Mutating a nanobody against a spirochaete HPr

The chemical problem at this site is to cover exposed hydrophobic side chains on a helical face and the adjoining loop, while accommodating the charged and polar groups scattered among them. The target is the phosphocarrier protein HPr from Spirochaetota, and the binder is a nanobody.

Target sequence: MKIELTVINKSGLHAKPASLIVETASRFKNTKINIIKNSSTINAKSILGILSLEANQGTSLVFEANGREENEALQALKNLFDLHFGELPGGKP

Starting nanobody: QVQLQESGGGLVQAGGSLRLSCAASGNISSTAGRGWYRQAPGKEREFVAAIYLFGFTDYADSVKGRFTISRDNAKNTVYLQMNSLKPEDTAVYYCASNRFKYWGQGTQVTVSS

All structures and outcomes here come from computer prediction, and real binding may differ. Numbering is sequential along each chain, without an antibody scheme. Each candidate is built on the template, the best design so far. Mutations are always in the nanobody, and the residues they touch are HPr's.

1. Phe100→Leu replaces a CDR3 ring lying against HPr's Leu83, His84, Glu87, Leu88 and Pro89. Set against the template, this is a far weaker predicted binder. Leucine loses Leu83 and Glu87, and the nanobody's Tyr37 and Tyr52 lose their hydrogen bonds to HPr's Gly86 backbone. The ring probably helps seat this loop.

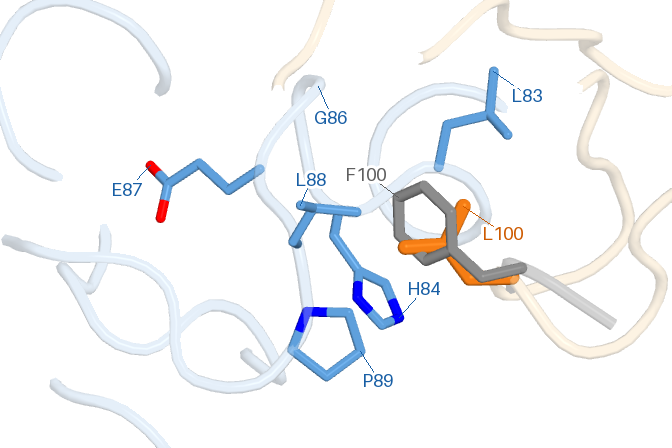
Phe100→Leu beside HPr's Leu83, His84 and Leu88, with the old side chain gray, the new one orange and target residues blue. Throughout, dashed lines are the polar contacts of just the one model drawn; some don't hold up in repeat predictions, and the text doesn't count them.

2. Thr31→Ile changes a CDR1 residue whose backbone hydrogen-bonds to Asn79, and Asn98→Asp a CDR3 residue that grazes Asp82 and Leu83. The predicted effect is strongly unfavorable. No reliable pose emerges. Repulsion from Asp82 is plausible, but neither mutation is isolated.

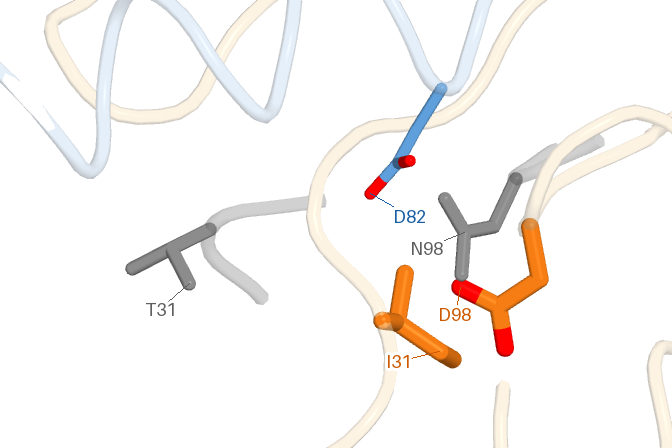
Asn98→Asp and Thr31→Ile, with HPr's Asp82.

3. Phe56→Asp and Asp58→Tyr in CDR2 come with Phe100→Glu. Phe56 rests on Glu23 and Arg27, Asp58 touches Leu20 and forms a salt bridge with Lys16, and Phe100 covers the loop. Predicted binding drops sharply. The model finds no convincing complex, perhaps because two rings and an ion pair go at once.

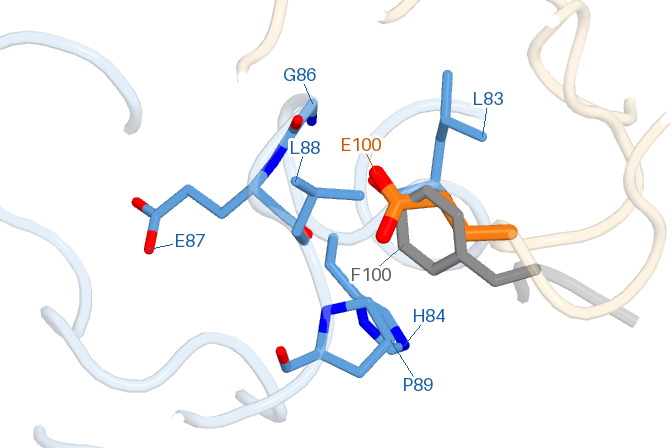
Phe100→Glu laid onto the template's pose, near HPr's Leu83, Glu87 and Leu88.

4. Thr31→Arg, Gly55→Gln and Phe100→Tyr alter the backbone partner of Asn79, a CDR2 glycine skimming Arg27, and the ring on the loop. Modelled with HPr, the candidate looks much weaker. Its placement is too uncertain to single out a cause.

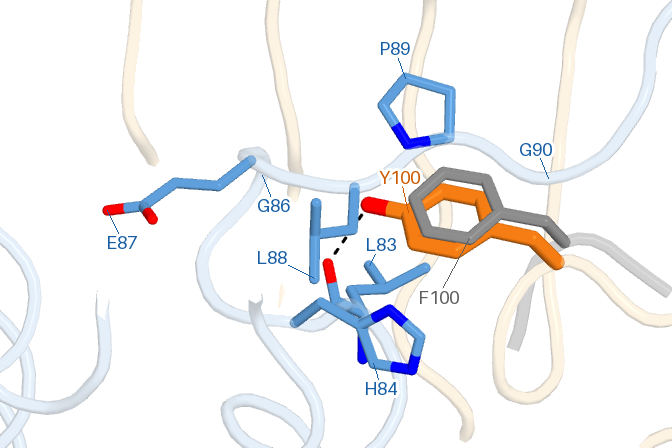
Phe100→Tyr with HPr's Leu83, His84, Gly86 and Leu88.

5. Phe54→Tyr is paired with Arg99→Ser. Phe54, in CDR2, contacts Arg27, Phe28, Glu72 and Ala76, while Arg99, in CDR3, forms a salt bridge with Asp82 but sits near Lys78. The pair is a predicted gain and becomes the template. Tyr54 keeps the same contacts. Ser99 gives up the salt bridge, retains a backbone link to Asp82, and adds hydrogen bonds to that backbone and to His84. These bonds and relief from Lys78's like charge may help, though the credit cannot be divided.

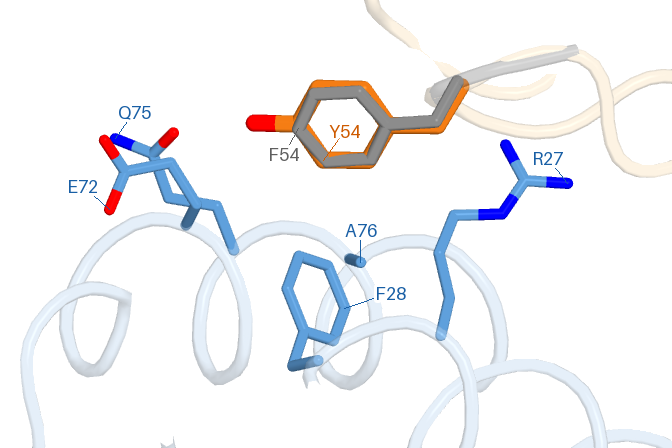
Phe54→Tyr among HPr's Arg27, Phe28, Glu72 and Ala76.

6. Phe56→Gly removes a ring now touching Glu23, Thr24 and Arg27, and Ser99→Asn changes the partner of Asp82 and His84. This candidate is expected to bind more weakly than the template. Asn99 still bonds to both partners, but Gly56 makes no lasting contact, so the uncovered helix is the likelier cost.

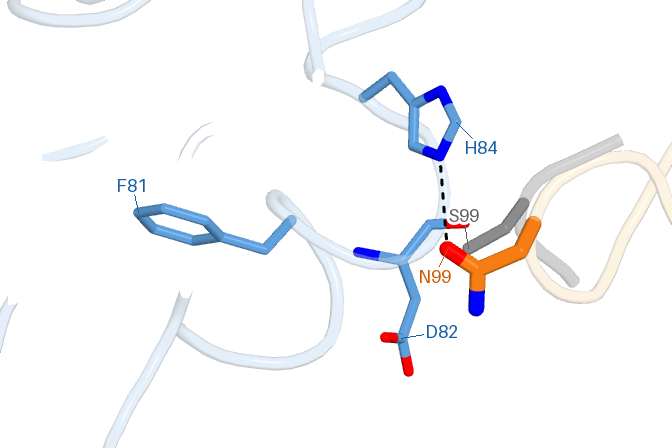
Ser99→Asn with HPr's Phe81, Asp82 and His84.

7. Ala32→Phe enlarges a CDR1 residue that only brushes Asn79. The computed effect is very unfavorable. The ring likewise only brushes Asn79, so the contacts leave the drop unexplained.

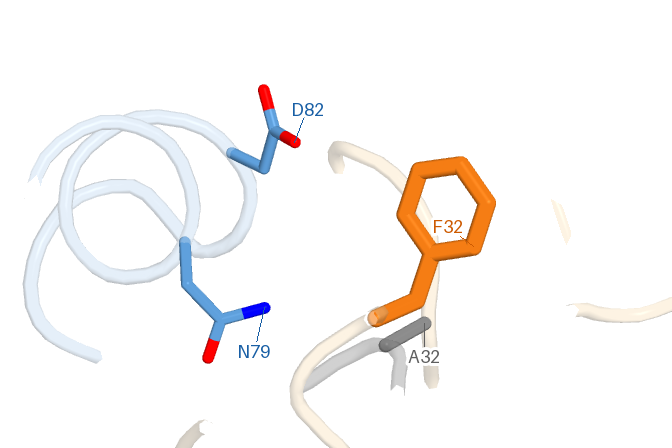
Ala32→Phe near HPr's Asn79 and Asp82.

8. Leu53→Asp replaces a CDR2 residue nestled against Gln75, Ala76 and Asn79, with a backbone hydrogen bond to the last. Expected binding falls steeply. No dependable pose remains, probably because a carboxylate is costly to bury where leucine covered the helix.

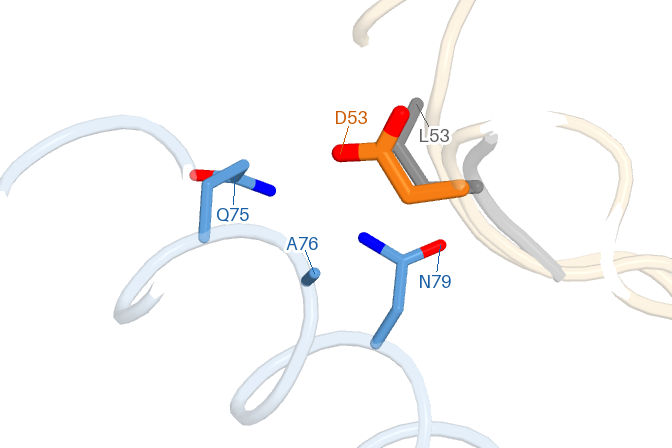
Leu53→Asp against HPr's Gln75, Ala76 and Asn79.

9. Gly33→Ala adds a methyl group in CDR1, where glycine hardly reaches Asn79 and Leu83. In the modelled complex, this appears to be a stronger binder, and it becomes the template. Ala33 now rests against Leu83, presumably filling a small hydrophobic gap.

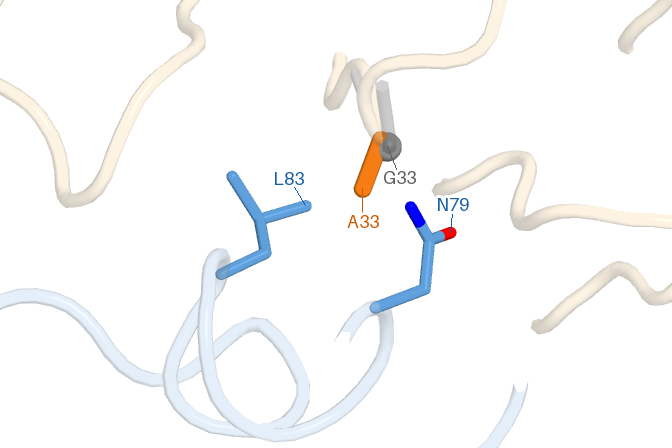
Gly33→Ala beside HPr's Asn79 and Leu83.

10. Gly55→Asp, Phe56→Leu and Ser99→Asn come together. In the template, Gly55 grazes Arg27, Phe56 leans on it, and Ser99 bonds to Asp82 and His84. The set is a predicted gain, and all three are carried forward. Leu56 settles on Leu20 and Glu23, Asn99 keeps both partners, and Asp55 has no stable contact. The nanobody's Ala33 gains Asn79, while Tyr54 packs against Arg27 and leaves Glu72. Leucine meeting leucine is a plausible benefit, though it is not tested alone.

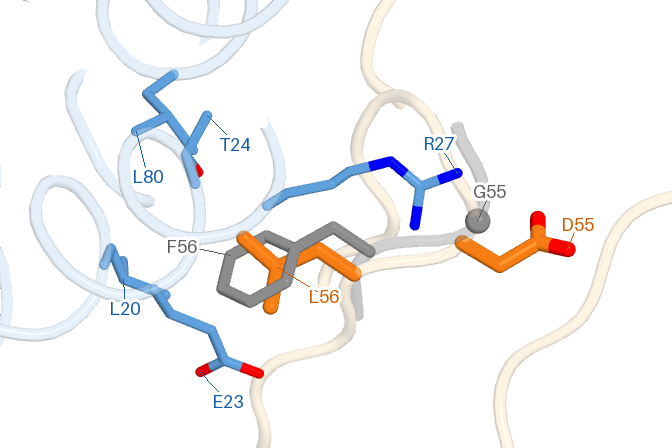
Phe56→Leu and Gly55→Asp near HPr's Leu20, Glu23 and Arg27.

11. Phe100→Met swaps the ring spanning Leu83, His84 and Glu87 through Pro89 for a flexible chain. Compared with the template, it is a weaker predicted binder. Met100 holds only Leu83 and Leu88. As with leucine, hydrophobicity seems insufficient without a broad, flat face.

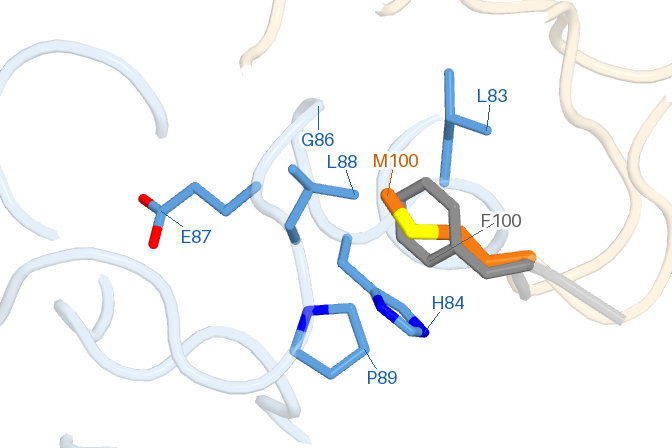
Phe100→Met with HPr's Leu83, His84, Leu88 and Pro89.

12. Tyr52→Phe removes the hydroxyl from a CDR2 ring that touches Leu20, Leu80 and Leu83 and hydrogen-bonds to the Gly86 backbone. The predicted effect is about neutral, and the template stays. Phe52 loses that bond and Leu20, but keeps Leu80 and Leu83 and gains Phe85. The ring seems to matter more than its hydroxyl.

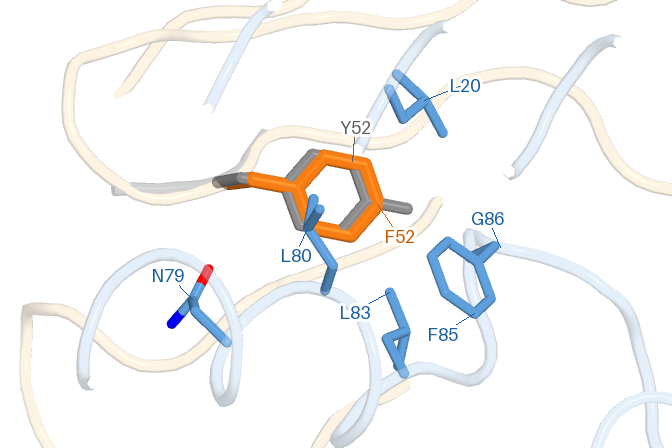
Tyr52→Phe among HPr's Leu20, Leu80, Leu83, Phe85 and Gly86.

13. Tyr54→Phe and Asn99→Arg restore two starting residues. Tyr54 lies on Arg27, Phe28 and Ala76, and Asn99 bonds to Asp82 and His84. Computed binding goes down. Phe54 keeps the same neighbors, whereas Arg99 loses the His84 bond without recovering its salt bridge, which points tentatively to position 99.

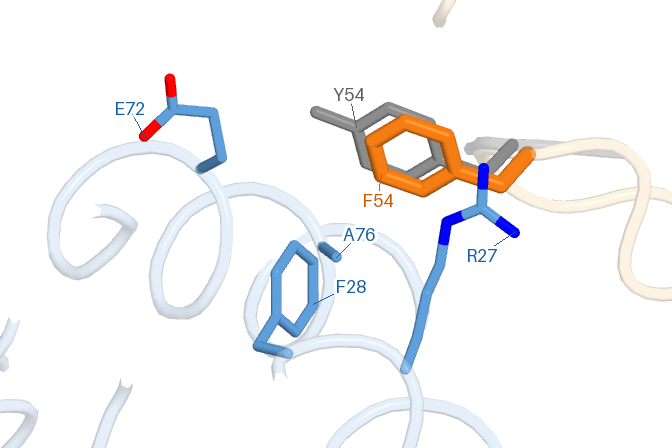
Tyr54→Phe beside HPr's Arg27, Phe28 and Ala76.

14. Thr31→Leu changes the residue whose backbone bonds to Asn79. Modelled with HPr, it looks much the same as a binder, and is not kept. The bond survives, as one would expect of a main-chain contact.

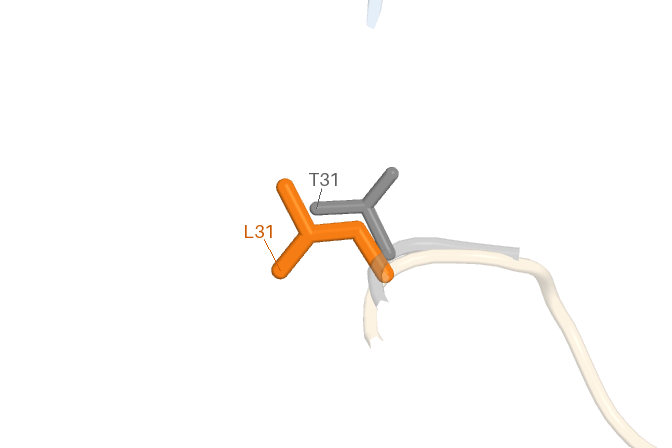
Thr31→Leu, with no HPr residue close enough to draw.

15. Tyr52→Phe, Tyr54→Gly and Phe100→Tyr alter the rings on the leucine patch, on Arg27, Phe28 and Ala76, and on the loop, respectively. The combination is a predicted loss. Tyr100 keeps its packing and adds hydrogen bonds to the Leu83 and Gly86 backbones, and Phe52 behaves as before. Gly54 has only a backbone bond to Arg27, so its missing ring is a reasonable suspect, although Tyr100 is not cleared.

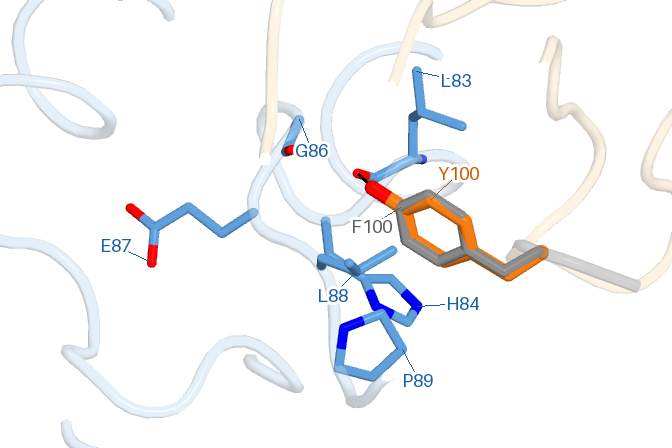
Phe100→Tyr against HPr's Leu83, His84, Gly86 and Leu88.

16. Tyr54→Arg, Tyr59→Ser and Phe100→Met replace the ring by Phe28, a CDR2 residue with no regular contact, and the ring on the loop. This candidate is expected to bind more weakly than the template. Arg54 forms salt bridges with Glu69 and Glu72 but leaves Ala76, Ser59 stays out of contact, and Met100 reaches only Leu83 and His84. Methionine, unfavorable alone, could account for the decline.

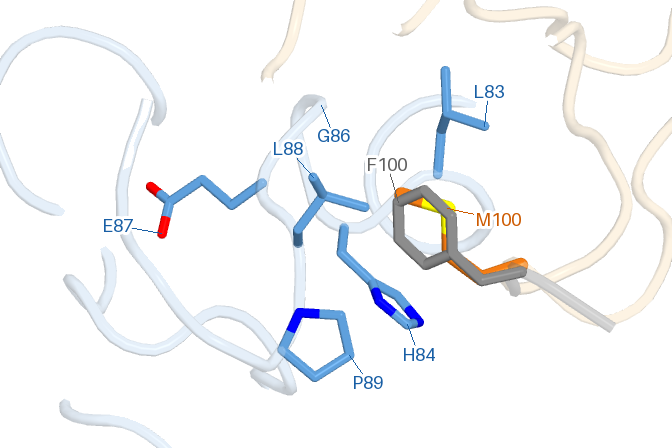
Phe100→Met near HPr's Leu83, His84 and Leu88.

17. Asn99→Tyr puts a ring in place of the amide by Asp82 and His84. The modelled effect is heavily unfavorable. Tyr99 touches Phe81 and bonds to Asp82 but, like arginine, misses His84. A compact polar residue seems to fit better.

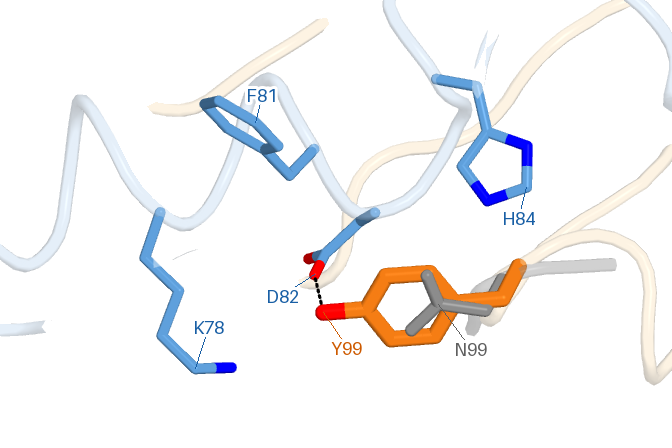
Asn99→Tyr with HPr's Phe81, Asp82 and His84.

18. Thr31→Asn again varies the backbone partner of Asn79. Predicted binding stays put, as does the template. The bond persists, again suggesting that the side chain contributes little.

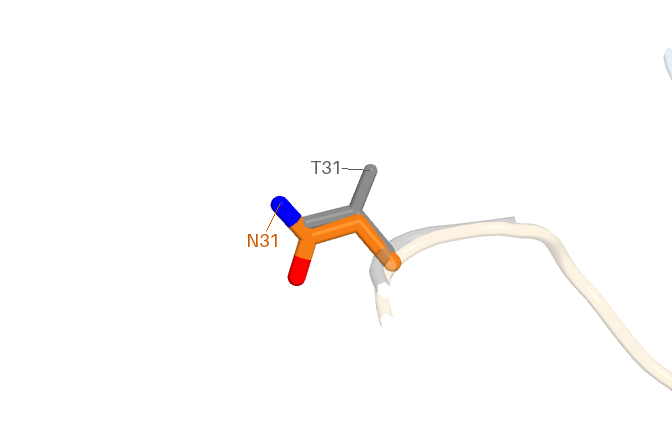
Thr31→Asn, with no HPr residue within drawing range.

19. Asp58→Tyr, this time alone, replaces the carboxylate that pairs with Lys16 beside Leu20. In the modelled complex, it appears to be a far weaker binder. Tyr58 touches both residues but cannot form the salt bridge, and the nanobody's Tyr52 loses Leu83. Both the lost charge and the added bulk may contribute.

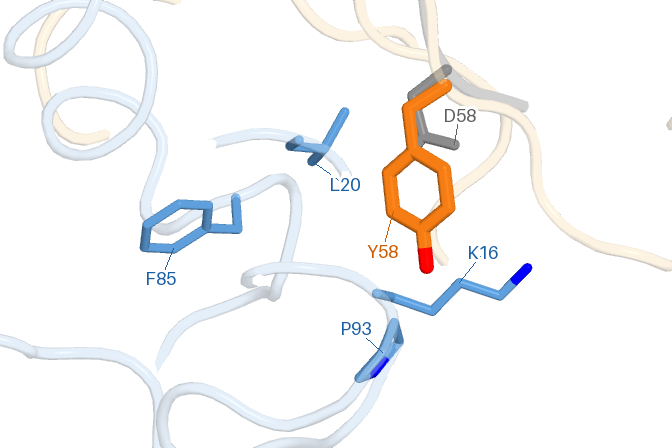
Asp58→Tyr beside HPr's Lys16 and Leu20.

The best design is candidate 10, which differs from the start by Gly33→Ala, Phe54→Tyr, Gly55→Asp, Phe56→Leu and Arg99→Asn. It is predicted to bind far better, with a confidently modelled interface.

Final nanobody: QVQLQESGGGLVQAGGSLRLSCAASGNISSTAARGWYRQAPGKEREFVAAIYLYDLTDYADSVKGRFTISRDNAKNTVYLQMNSLKPEDTAVYYCASNNFKYWGQGTQVTVSS

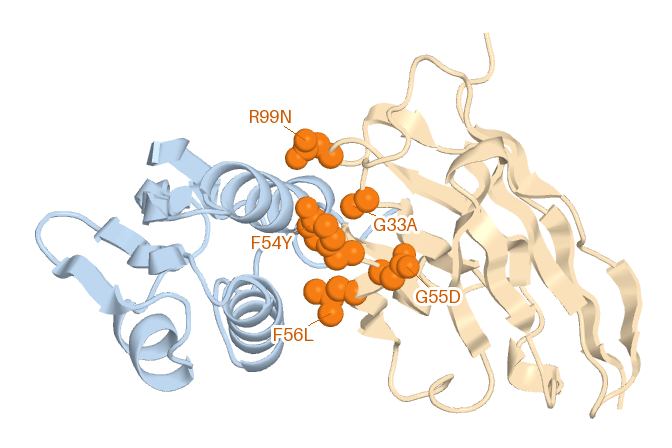
The final complex, with HPr pale blue, the nanobody pale orange and the side chains changed from the start as orange spheres.

For this target, the predictions favor a hydrophobic center with well-placed polar edges. On the nanobody, that means phenylalanine at 100 over HPr's loop, a ring at 52 on Leu80 and Leu83, leucine at 53 by Ala76, and alanine at 33 against Leu83. Framework residues Tyr37, Arg45, Phe47 and Trp103, none of them varied, cradle HPr's Gly86 and Leu88. At the edges, aspartate at 58 suits Lys16. Evidence from combined mutations also supports a small hydrogen-bonding residue at 99 for His84, a ring at 54 and leucine at 56.

Position 31 tolerates leucine or asparagine. The predictions argue against nonaromatic residues at 100, aspartate at 53, bulky rings at 32 or 99, giving up the negative charge at 58 and, less certainly, glycine at 54 or 56.